# Nanobody mutations against a SpoIIAA-like protein

The target is a SpoIIAA-like protein from Malonomonas rubra.

Target sequence: MNLDLNFDSKRNLMRQILHGACSIPDLASIFKEMRKFNIKPDLRIYTDITDADLKGANYNSVSLLEKHLDEFIDHYLPVRKAIVVESLLEFGIARMYQTLAEKDGFEVQVFKCSDEAYRWLEN

Starting nanobody, numbered sequentially along the chain: QVQLQESGGGLVQAGGSLRLSCAASGSLSSNAVLGWYRQAPGKQRELVAVIDTTYALYADSVKGRFTISRDNAKNTVYLQMDSLRPEDTAVYYCNAVMLLVGIVDYWGQGTQVTVSS

The predicted pose of the binder on its target:
């Protein structure tokens, strides 16, 4: 699994950039890596899936991912998550996640432009 | 401002067909992503199909049975639903996402589709 994970502590901003095929089995590894950062409430998440291979993704895989991430998200509410997409497939997967994940205190938004995503996160 | 109005819902027997239409009033960008979502009682809203200028994408549960299409001259999106199953029973919502400076999300009021066994 190829995930570039970076945390900007001044902005309380987590950047996640996905490359290649996304695997579900390493979710514990992802949470372990995220716990290394001094994350505070009012977390901002930038997720770029434009280079991800999503051909195996479906409603069930997105639902499982959402369930695992939701427990993490709850510790840092309120949270904003921007998902950057390019293709219609990426848009569809991001919208599936958005409809499953959004709740009071957790906003999810889909963008085709990184600059727009960062601007939205900074507000 | 864009307003979306769905039509074509109703009661149909399993194995039957329906065609949903969604007309937009106002100005839609030609590169908007249009789509259909559905919500069954007690469930969350789920994506059914989306379309941009080039491609369509379908939820696995409807692939091969439903067809989304778009008529830009009429500002209308359609969902042809064939081989309907009782599990397709839901309120169907039209959606438009404007990909301008920022994302602007428009929803219709929904149309009921009921598939009887």
């Amino acid at each position: 699994m190829n995930l570039d994970l970076n945390f900007d502590s001044k902005r309380n901003l987590m950047r996640q950039i996905l490359h290649g095929a996304c695997s579900i089995p390493d979710l514990a590894s992802i949470f372990k890596e995220m716990r290394k950062f001094n994350i505070k409430p009012d977390l901002r998440i930038y997720t770029d899936i434009t280079d991800a291979d999503l051909k195996g993704a479906n409603y069930n895989s997105v639902s499982l991912l959402e369930k695992h991430l939701d427990e993490f998200i709850d510790h840092y509410l309120p949270v904003r998550k921007a998902i950057v997409v390019e293709s219609l497939l990426e848009f569809g997967i991001a919208r599936m996640y958005q409809t499953l994940a959004e709740k009071d205190g957790f906003e999810v938004q889909v963008f085709k432009c990184s600059d727009e995503a960062y601007r939205w996160l900074e507000n | 401002q864009v307003q979306l109005q769905e039509s074509g819902g109703g009661l149909v027997q399993a194995g039957g067909s329906l065609r949903l239409s969604c007309a937009a009033s106002g100005s839609l960008s030609s590169n908007a992503v249009l789509g259909w979502y559905r919500q069954a009682p007690g469930k969350q809203r789920e994506l059914v199909a989306v379309i941009d200028t080039t491609y369509a994408l379908y939820a696995d549960s409807v692939k091969g049975r439903f067809t989304i299409s778009r008529d830009n001259a009429k500002n209308t999106v359609y969902l042809q639903m064939d081989s309907l199953r009782p599990e397709d029973t839901a309120v169907y919502y039209c959606n438009a996402v404007m990909l301008l400076v920022g994302i602007v999300d428009y929803w219709g009021q929904g149309t009921q589709v009921t598939v009887s066994s």

All structures and effects on binding here are computed, not measured, and reflect how a structure prediction model judges the interface.

## The CDRs around target L88, F91 and R95

The starting nanobody is the first template, and the first mutation is D52→N in CDR2, where the aspartate rests against target L88. The calculation strongly disfavors it and gives no reliable placement for the nanobody. Asparagine is nearly the same size, so the lost charge or the altered hydrogen bonding may matter, though the L88 contact alone doesn't explain this.

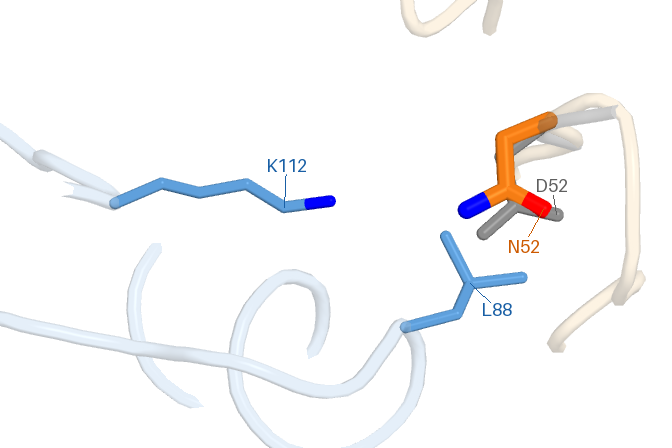
D52→N overlaid on the template's pose near target L88 and K112, with the old side chain gray, the new one orange and target residues blue. Only one of the repeated predictions is pictured each time, with dashes for its possible hydrogen bonds; a bond that most other predictions lack is treated as absent in the text.

V33→L changes a CDR1 residue that lies against target F91. Predicted binding is much weaker, and the complex is too uncertain to read contacts from. Both residues are hydrophobic, which points to shape: leucine branches one carbon farther from the backbone and may fit poorly beside the ring.

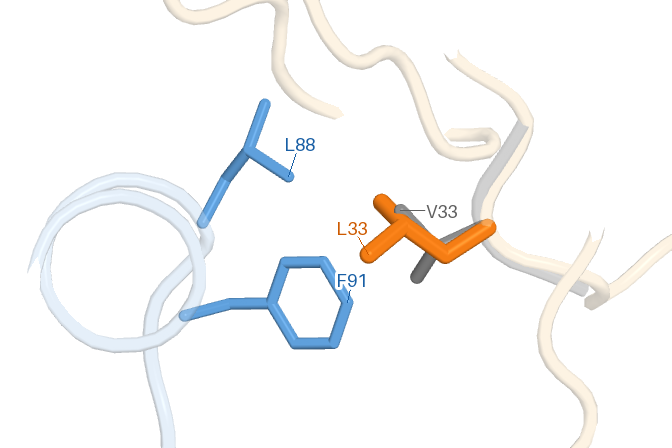
V33→L overlaid on the template's pose, with target L88 and F91.

The next design combines N95→D, L99→D, I103→A and D105→Y in CDR3. In the template, N95 hydrogen bonds to target R95 and D105 forms a salt bridge with it, while L99 touches target K112 and I103 touches target Q109 and F111. The result is a large predicted loss, with no dependable binding geometry. Giving up a salt bridge and hydrophobic surface together is a plausible cause, but no single mutation can be blamed.

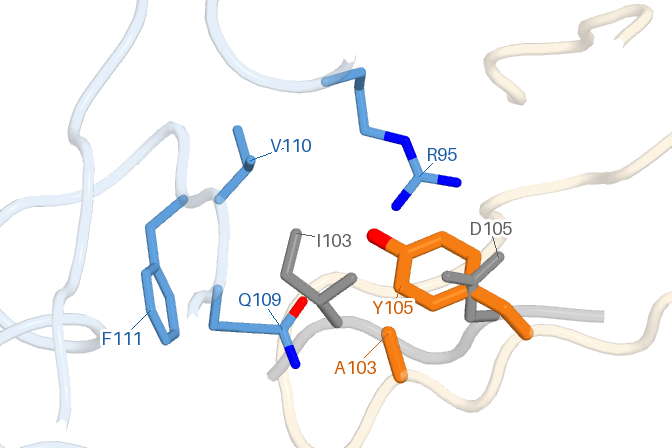
I103→A and D105→Y overlaid on the template's pose, with target R95, Q109, V110 and F111.

Back in CDR2, L57→Y replaces a leucine nestled against target L88 and L89. It is predicted to destabilize the complex severely, and the model cannot place the nanobody with confidence. A rigid ring with a polar tip may be too bulky for this patch of leucines.

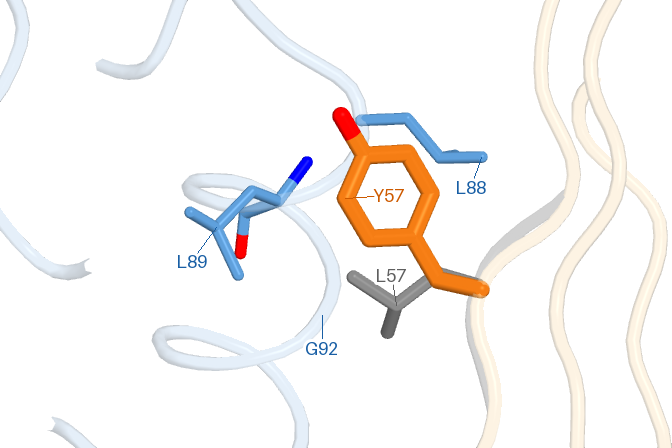
L57→Y overlaid on the template's pose, with target L88, L89 and G92.

L57→Q puts a flexible amide against the same target leucines. Predicted binding is weaker, though the drop is smaller than with tyrosine. The pose is again uncertain. Glutamine can probably avoid crowding, but its polar end is a poor partner for a greasy surface.

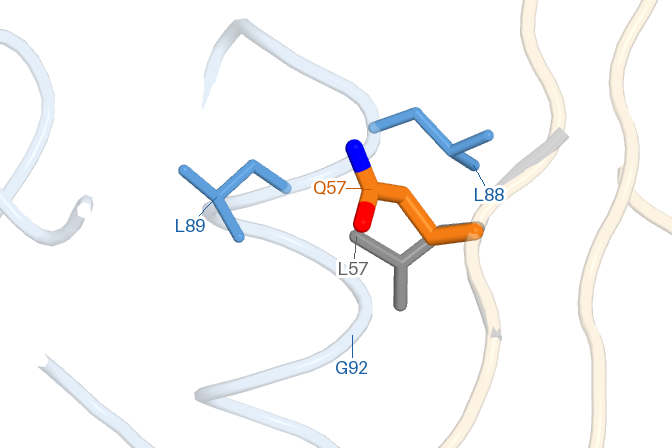
L57→Q overlaid on the template's pose, with target L88, L89 and G92.

D105→Q alters only the CDR3 aspartate that pairs with target R95. This is heavily disfavored by the calculation, and no trustworthy pose emerges. Glutamine can hydrogen bond to arginine but cannot balance its charge, so the salt bridge looks important, although the added length could also contribute.

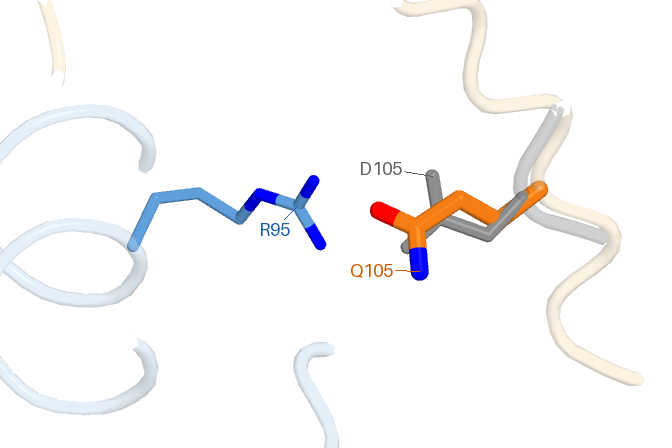
D105→Q overlaid on the template's pose, with target R95.

L57→E brings a negative charge to the site facing target L88 and L89. It is a predicted loss, again without a well-defined complex. Burying a carboxylate against leucines costs it its water and offers no partner in return. Taken together, the substitutions suggest that binder position 57 needs a nonpolar side chain of moderate size.

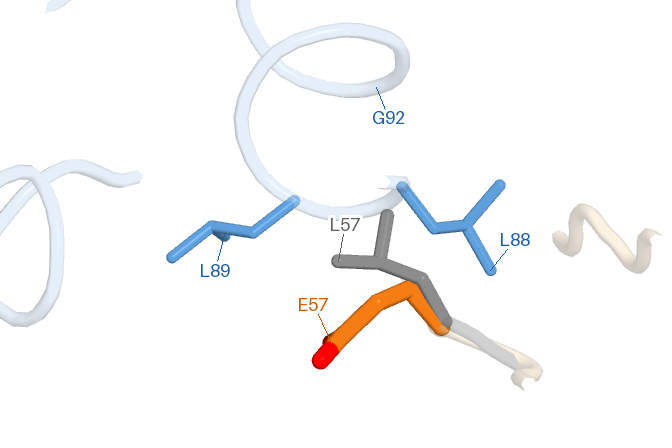
L57→E overlaid on the template's pose, with target L88, L89 and G92.

D52→L offers target L88 a hydrophobic neighbor in place of the aspartate it touches. Predicted binding is far weaker, and the nanobody's position is unresolved. Since asparagine also fares badly, something specific to the carboxylate seems to count, perhaps support for the CDR2 loop or attraction to nearby target K112. The starting nanobody remains the template.

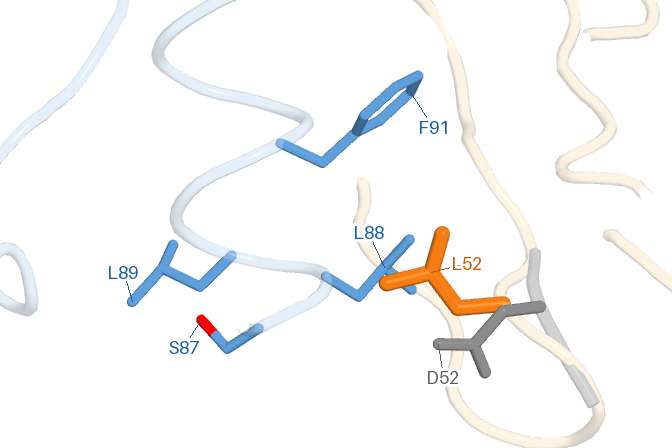
D52→L overlaid on the template's pose, with target S87, L88, L89 and F91.

## CDR3 and the target strand from V108 to F111

M98→E changes a CDR3 residue that has no consistent contact with the target. The calculation favors it, and this design becomes the template. E98 makes no lasting contact either, but the pose shifts and the neighboring binder L99 now reaches target F91. The benefit is presumably indirect, perhaps through how the loop sits, and the contacts don't settle the cause.

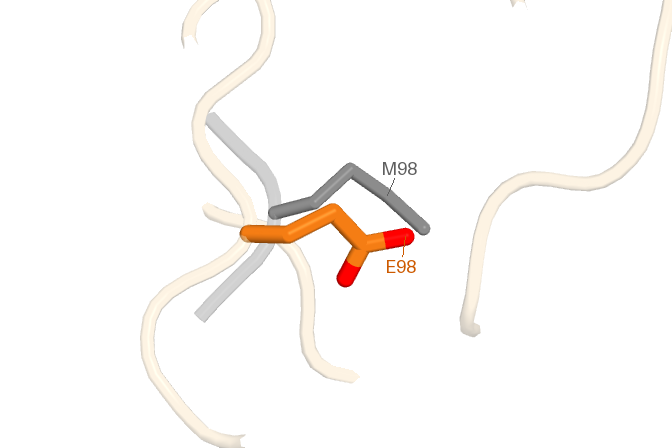
M98→E, with no target residue close enough to be drawn.

L99→P replaces that neighbor, which now touches both target F91 and K112. It is predicted to destabilize the complex. Proline keeps the K112 contact but loses F91, likely because it lacks leucine's reach, and it may also constrain the backbone. This supports the idea that the contact with F91 is useful.

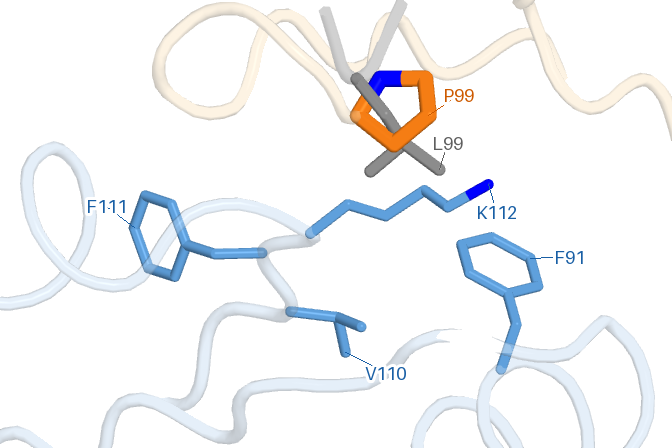
L99→P with target F91, V110, F111 and K112.

V33→L, V50→I, L57→D and I103→K are tried together. Binder V33 touches target F91, V50 touches target L88, L57 touches target L88 and L89, and I103 lies along target Q109, V110 and F111. The predicted loss is large and leaves no credible pose. V33→L was costly alone in the starting nanobody, and D57 echoes the earlier glutamate, so either may contribute. This says little about I50 or K103.

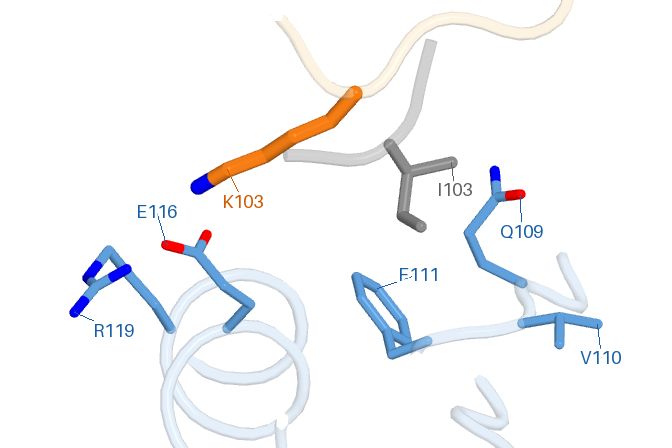
I103→K overlaid on the template's pose, with target Q109, V110, F111, E116 and R119.

I103→Q makes a single change to the isoleucine lying along target Q109, V110 and F111. Predicted binding is stronger, and the mutation joins M98→E in the template. Q103 gives up F111 but still touches Q109 and V110, and it hydrogen bonds to target Q98 and to the backbone of target V110. An amide on a flexible stem can satisfy polar groups that isoleucine can only cover, which probably explains the gain.

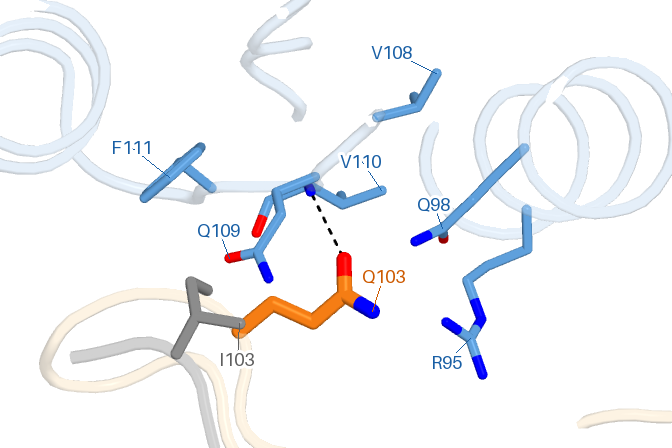
I103→Q with target R95, Q98, Q109, V110 and F111.

Q103→Y then swaps out the glutamine that bonds to target Q98 and the V110 backbone. The calculation disfavors it, so Q103 stays. Tyrosine lies across target Q109, V110 and F111 and hydrogen bonds to target R95, while the backbone of binder R45 gains a hydrogen bond to target T99. These additions apparently don't make up for the glutamine's lost bonds: which groups are paired seems to matter more than how much surface is covered.

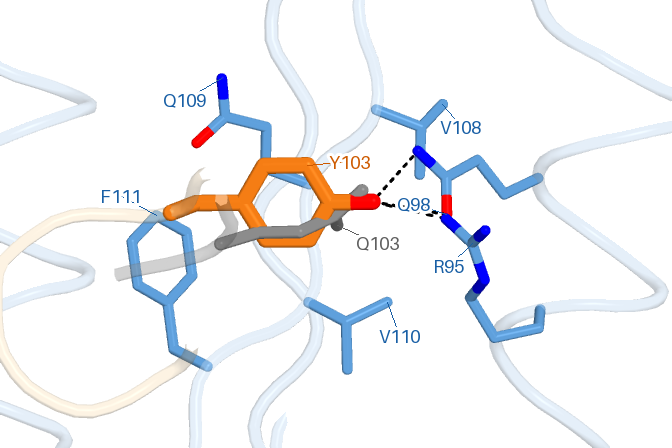
Q103→Y with target R95, Q98, Q109, V110 and F111.

## The loop edges and the neighboring core

V101→G trims a CDR3 residue that only grazes target E116. Predicted binding is essentially unchanged, and the template keeps its valine. The backbone of G101 hydrogen bonds to E116, while binder Y37 loses a contact with target T99. These changes may offset each other, or both may be minor.

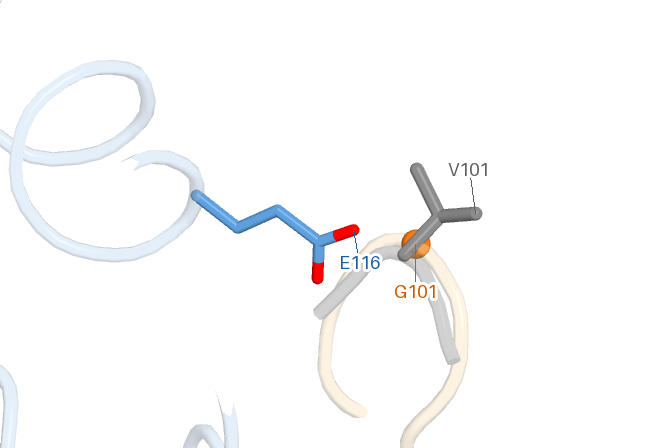
V101→G with target E116.

The next design carries V50→T, D52→E, L99→Y and L100→F. Binder V50 touches target L88 and F91, D52 touches target L88, L99 touches target F91 and K112, and binder L100 brushes target E116. The set is predicted to destabilize the complex greatly.

T50 retains only L88, and E52 trades L88 for a salt bridge with target K112. Y99 adds target F111, F100 stays peripheral, and the backbone of binder R45 bonds to target T99. Meanwhile binder Q103 loses its hydrogen bond to target Q98. That loss and the thinner packing around L88 and F91 may outweigh the new contacts, but the mutations can't be judged separately.

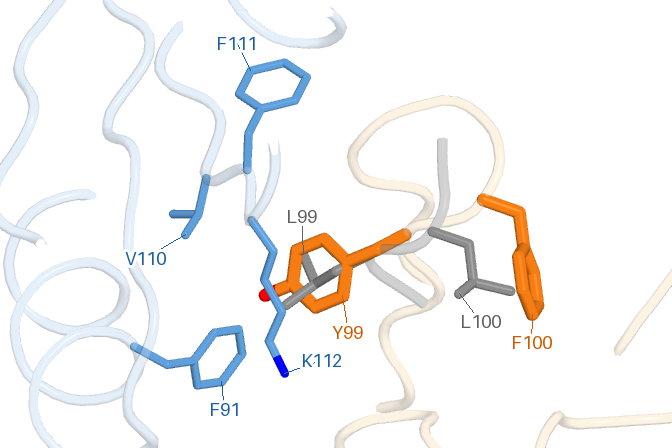
L99→Y and L100→F with target F91, V110, F111 and K112.

A56→T enlarges a CDR2 residue at the fringe of target L88. The calculation is indifferent, and the mutation is not carried forward. T56 is just as marginal a contact, which probably explains why it is tolerated. Binder Y37 and V50 lose touch with target T99 and F91, respectively, with no evident net cost.

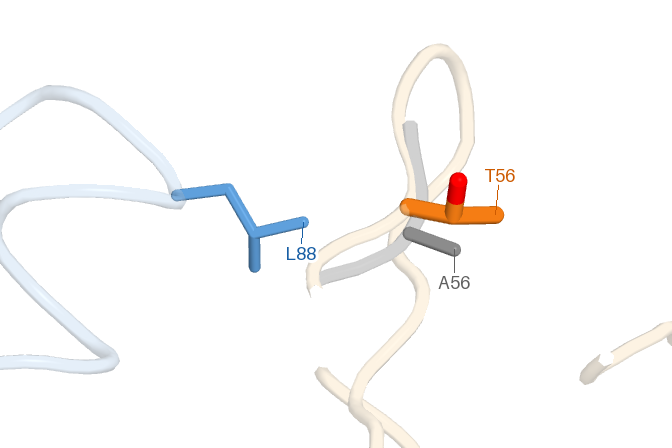
A56→T with target L88.

V33→I, Y55→E, L100→G and V101→G come as a group. Binder V33 sits against target F91, Y55 skims target L88, and binder L100 and V101 make only glancing contact with target E116. The combination is a predicted gain, and all four mutations enter the template.

I33 now touches target L88 as well as F91, while binder V50 lets go of F91. E55 and the glycines remain at the margins. Unlike leucine, isoleucine keeps valine's branch next to the backbone while extending its reach, so it may fill this space better. Still, it is not tested alone. V101→G was neutral by itself, and the added charge or loop flexibility could also contribute.

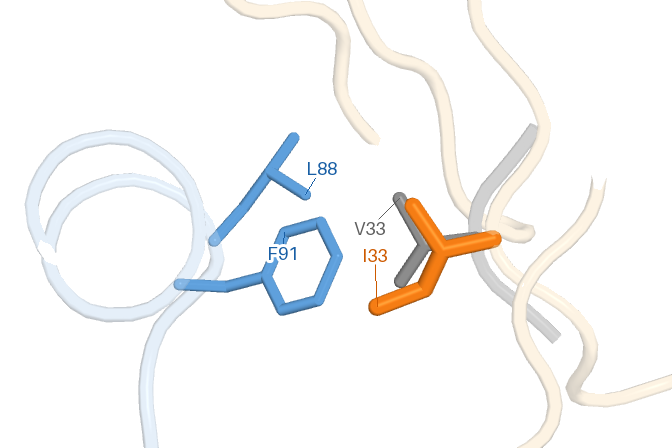
V33→I with target L88 and F91.

D52→I, N95→W, G101→K and Q103→T are combined next. Binder D52 touches target L88, N95 hydrogen bonds to target R95, G101 is at the edge of target E116, and Q103 bonds to target Q98 and the V110 backbone. Predicted binding is much weaker, with no reliable pose to inspect. Position 52 has already proved sensitive, tryptophan may crowd the arginine, and threonine is probably too short to make glutamine's bonds. Their individual shares are unknown.

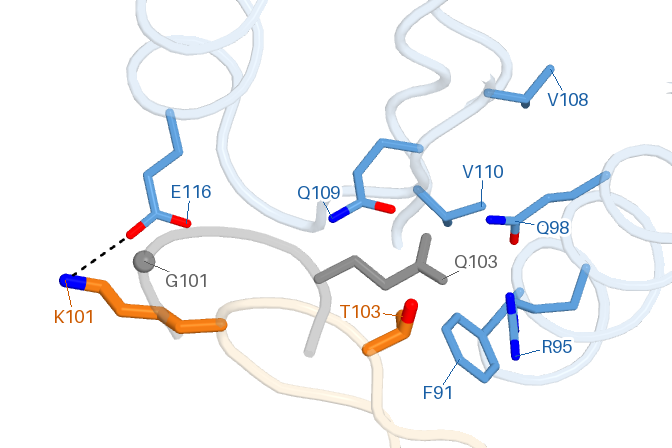
Q103→T and G101→K overlaid on the template's pose, with target R95, Q98, Q109, V110 and E116.

## The whole interface

The best design overall carries V33→I, Y55→E, M98→E, L100→G, V101→G and I103→Q. The calculation favors it by a wide margin over the starting nanobody and models its interface with confidence.

Final sequence: QVQLQESGGGLVQAGGSLRLSCAASGSLSSNAILGWYRQAPGKQRELVAVIDTTEALYADSVKGRFTISRDNAKNTVYLQMDSLRPEDTAVYYCNAVELGGGQVDYWGQGTQVTVSS

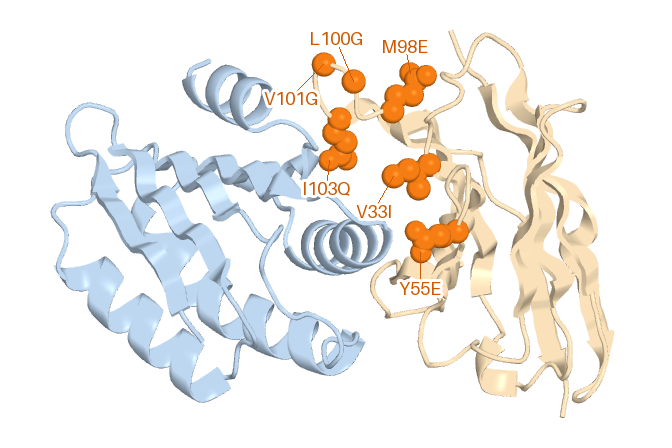
The final complex, with the target pale blue, the binder pale orange and side chains that differ from the start shown as orange spheres.

On the hydrophobic helical patch formed by target L88, L89 and F91, the predictions favor closely fitted aliphatic side chains: I33, V50, L57, V97 and L99 on the binder. Valine or isoleucine suits position 33, and position 57 prefers leucine to the polar, charged and aromatic alternatives tried. Binder D52 is the exception on this patch, since both of its single replacements bring large predicted losses.

Target R95 is met by polar partners: a salt bridge from binder D105 and hydrogen bonds from N95 and framework Y37. Only D105 is tested alone, and the result argues for keeping its charge. Beside the target strand, the predictions favor glutamine at binder position 103, bonded to target Q98 and the V110 backbone. The binder's framework also contributes, with L47 against target G92 and M96, and Q44 bonded to the backbone of target L100, though neither is varied.

The predictions leave more freedom at the binder's margins, at positions 55, 56, 100 and 101, and they prefer glutamate to methionine at position 98 even without a steady contact. They argue against leucine at 33, proline at 99, tyrosine at 103, bulk or polarity at 57, and neutralizing D52 or D105.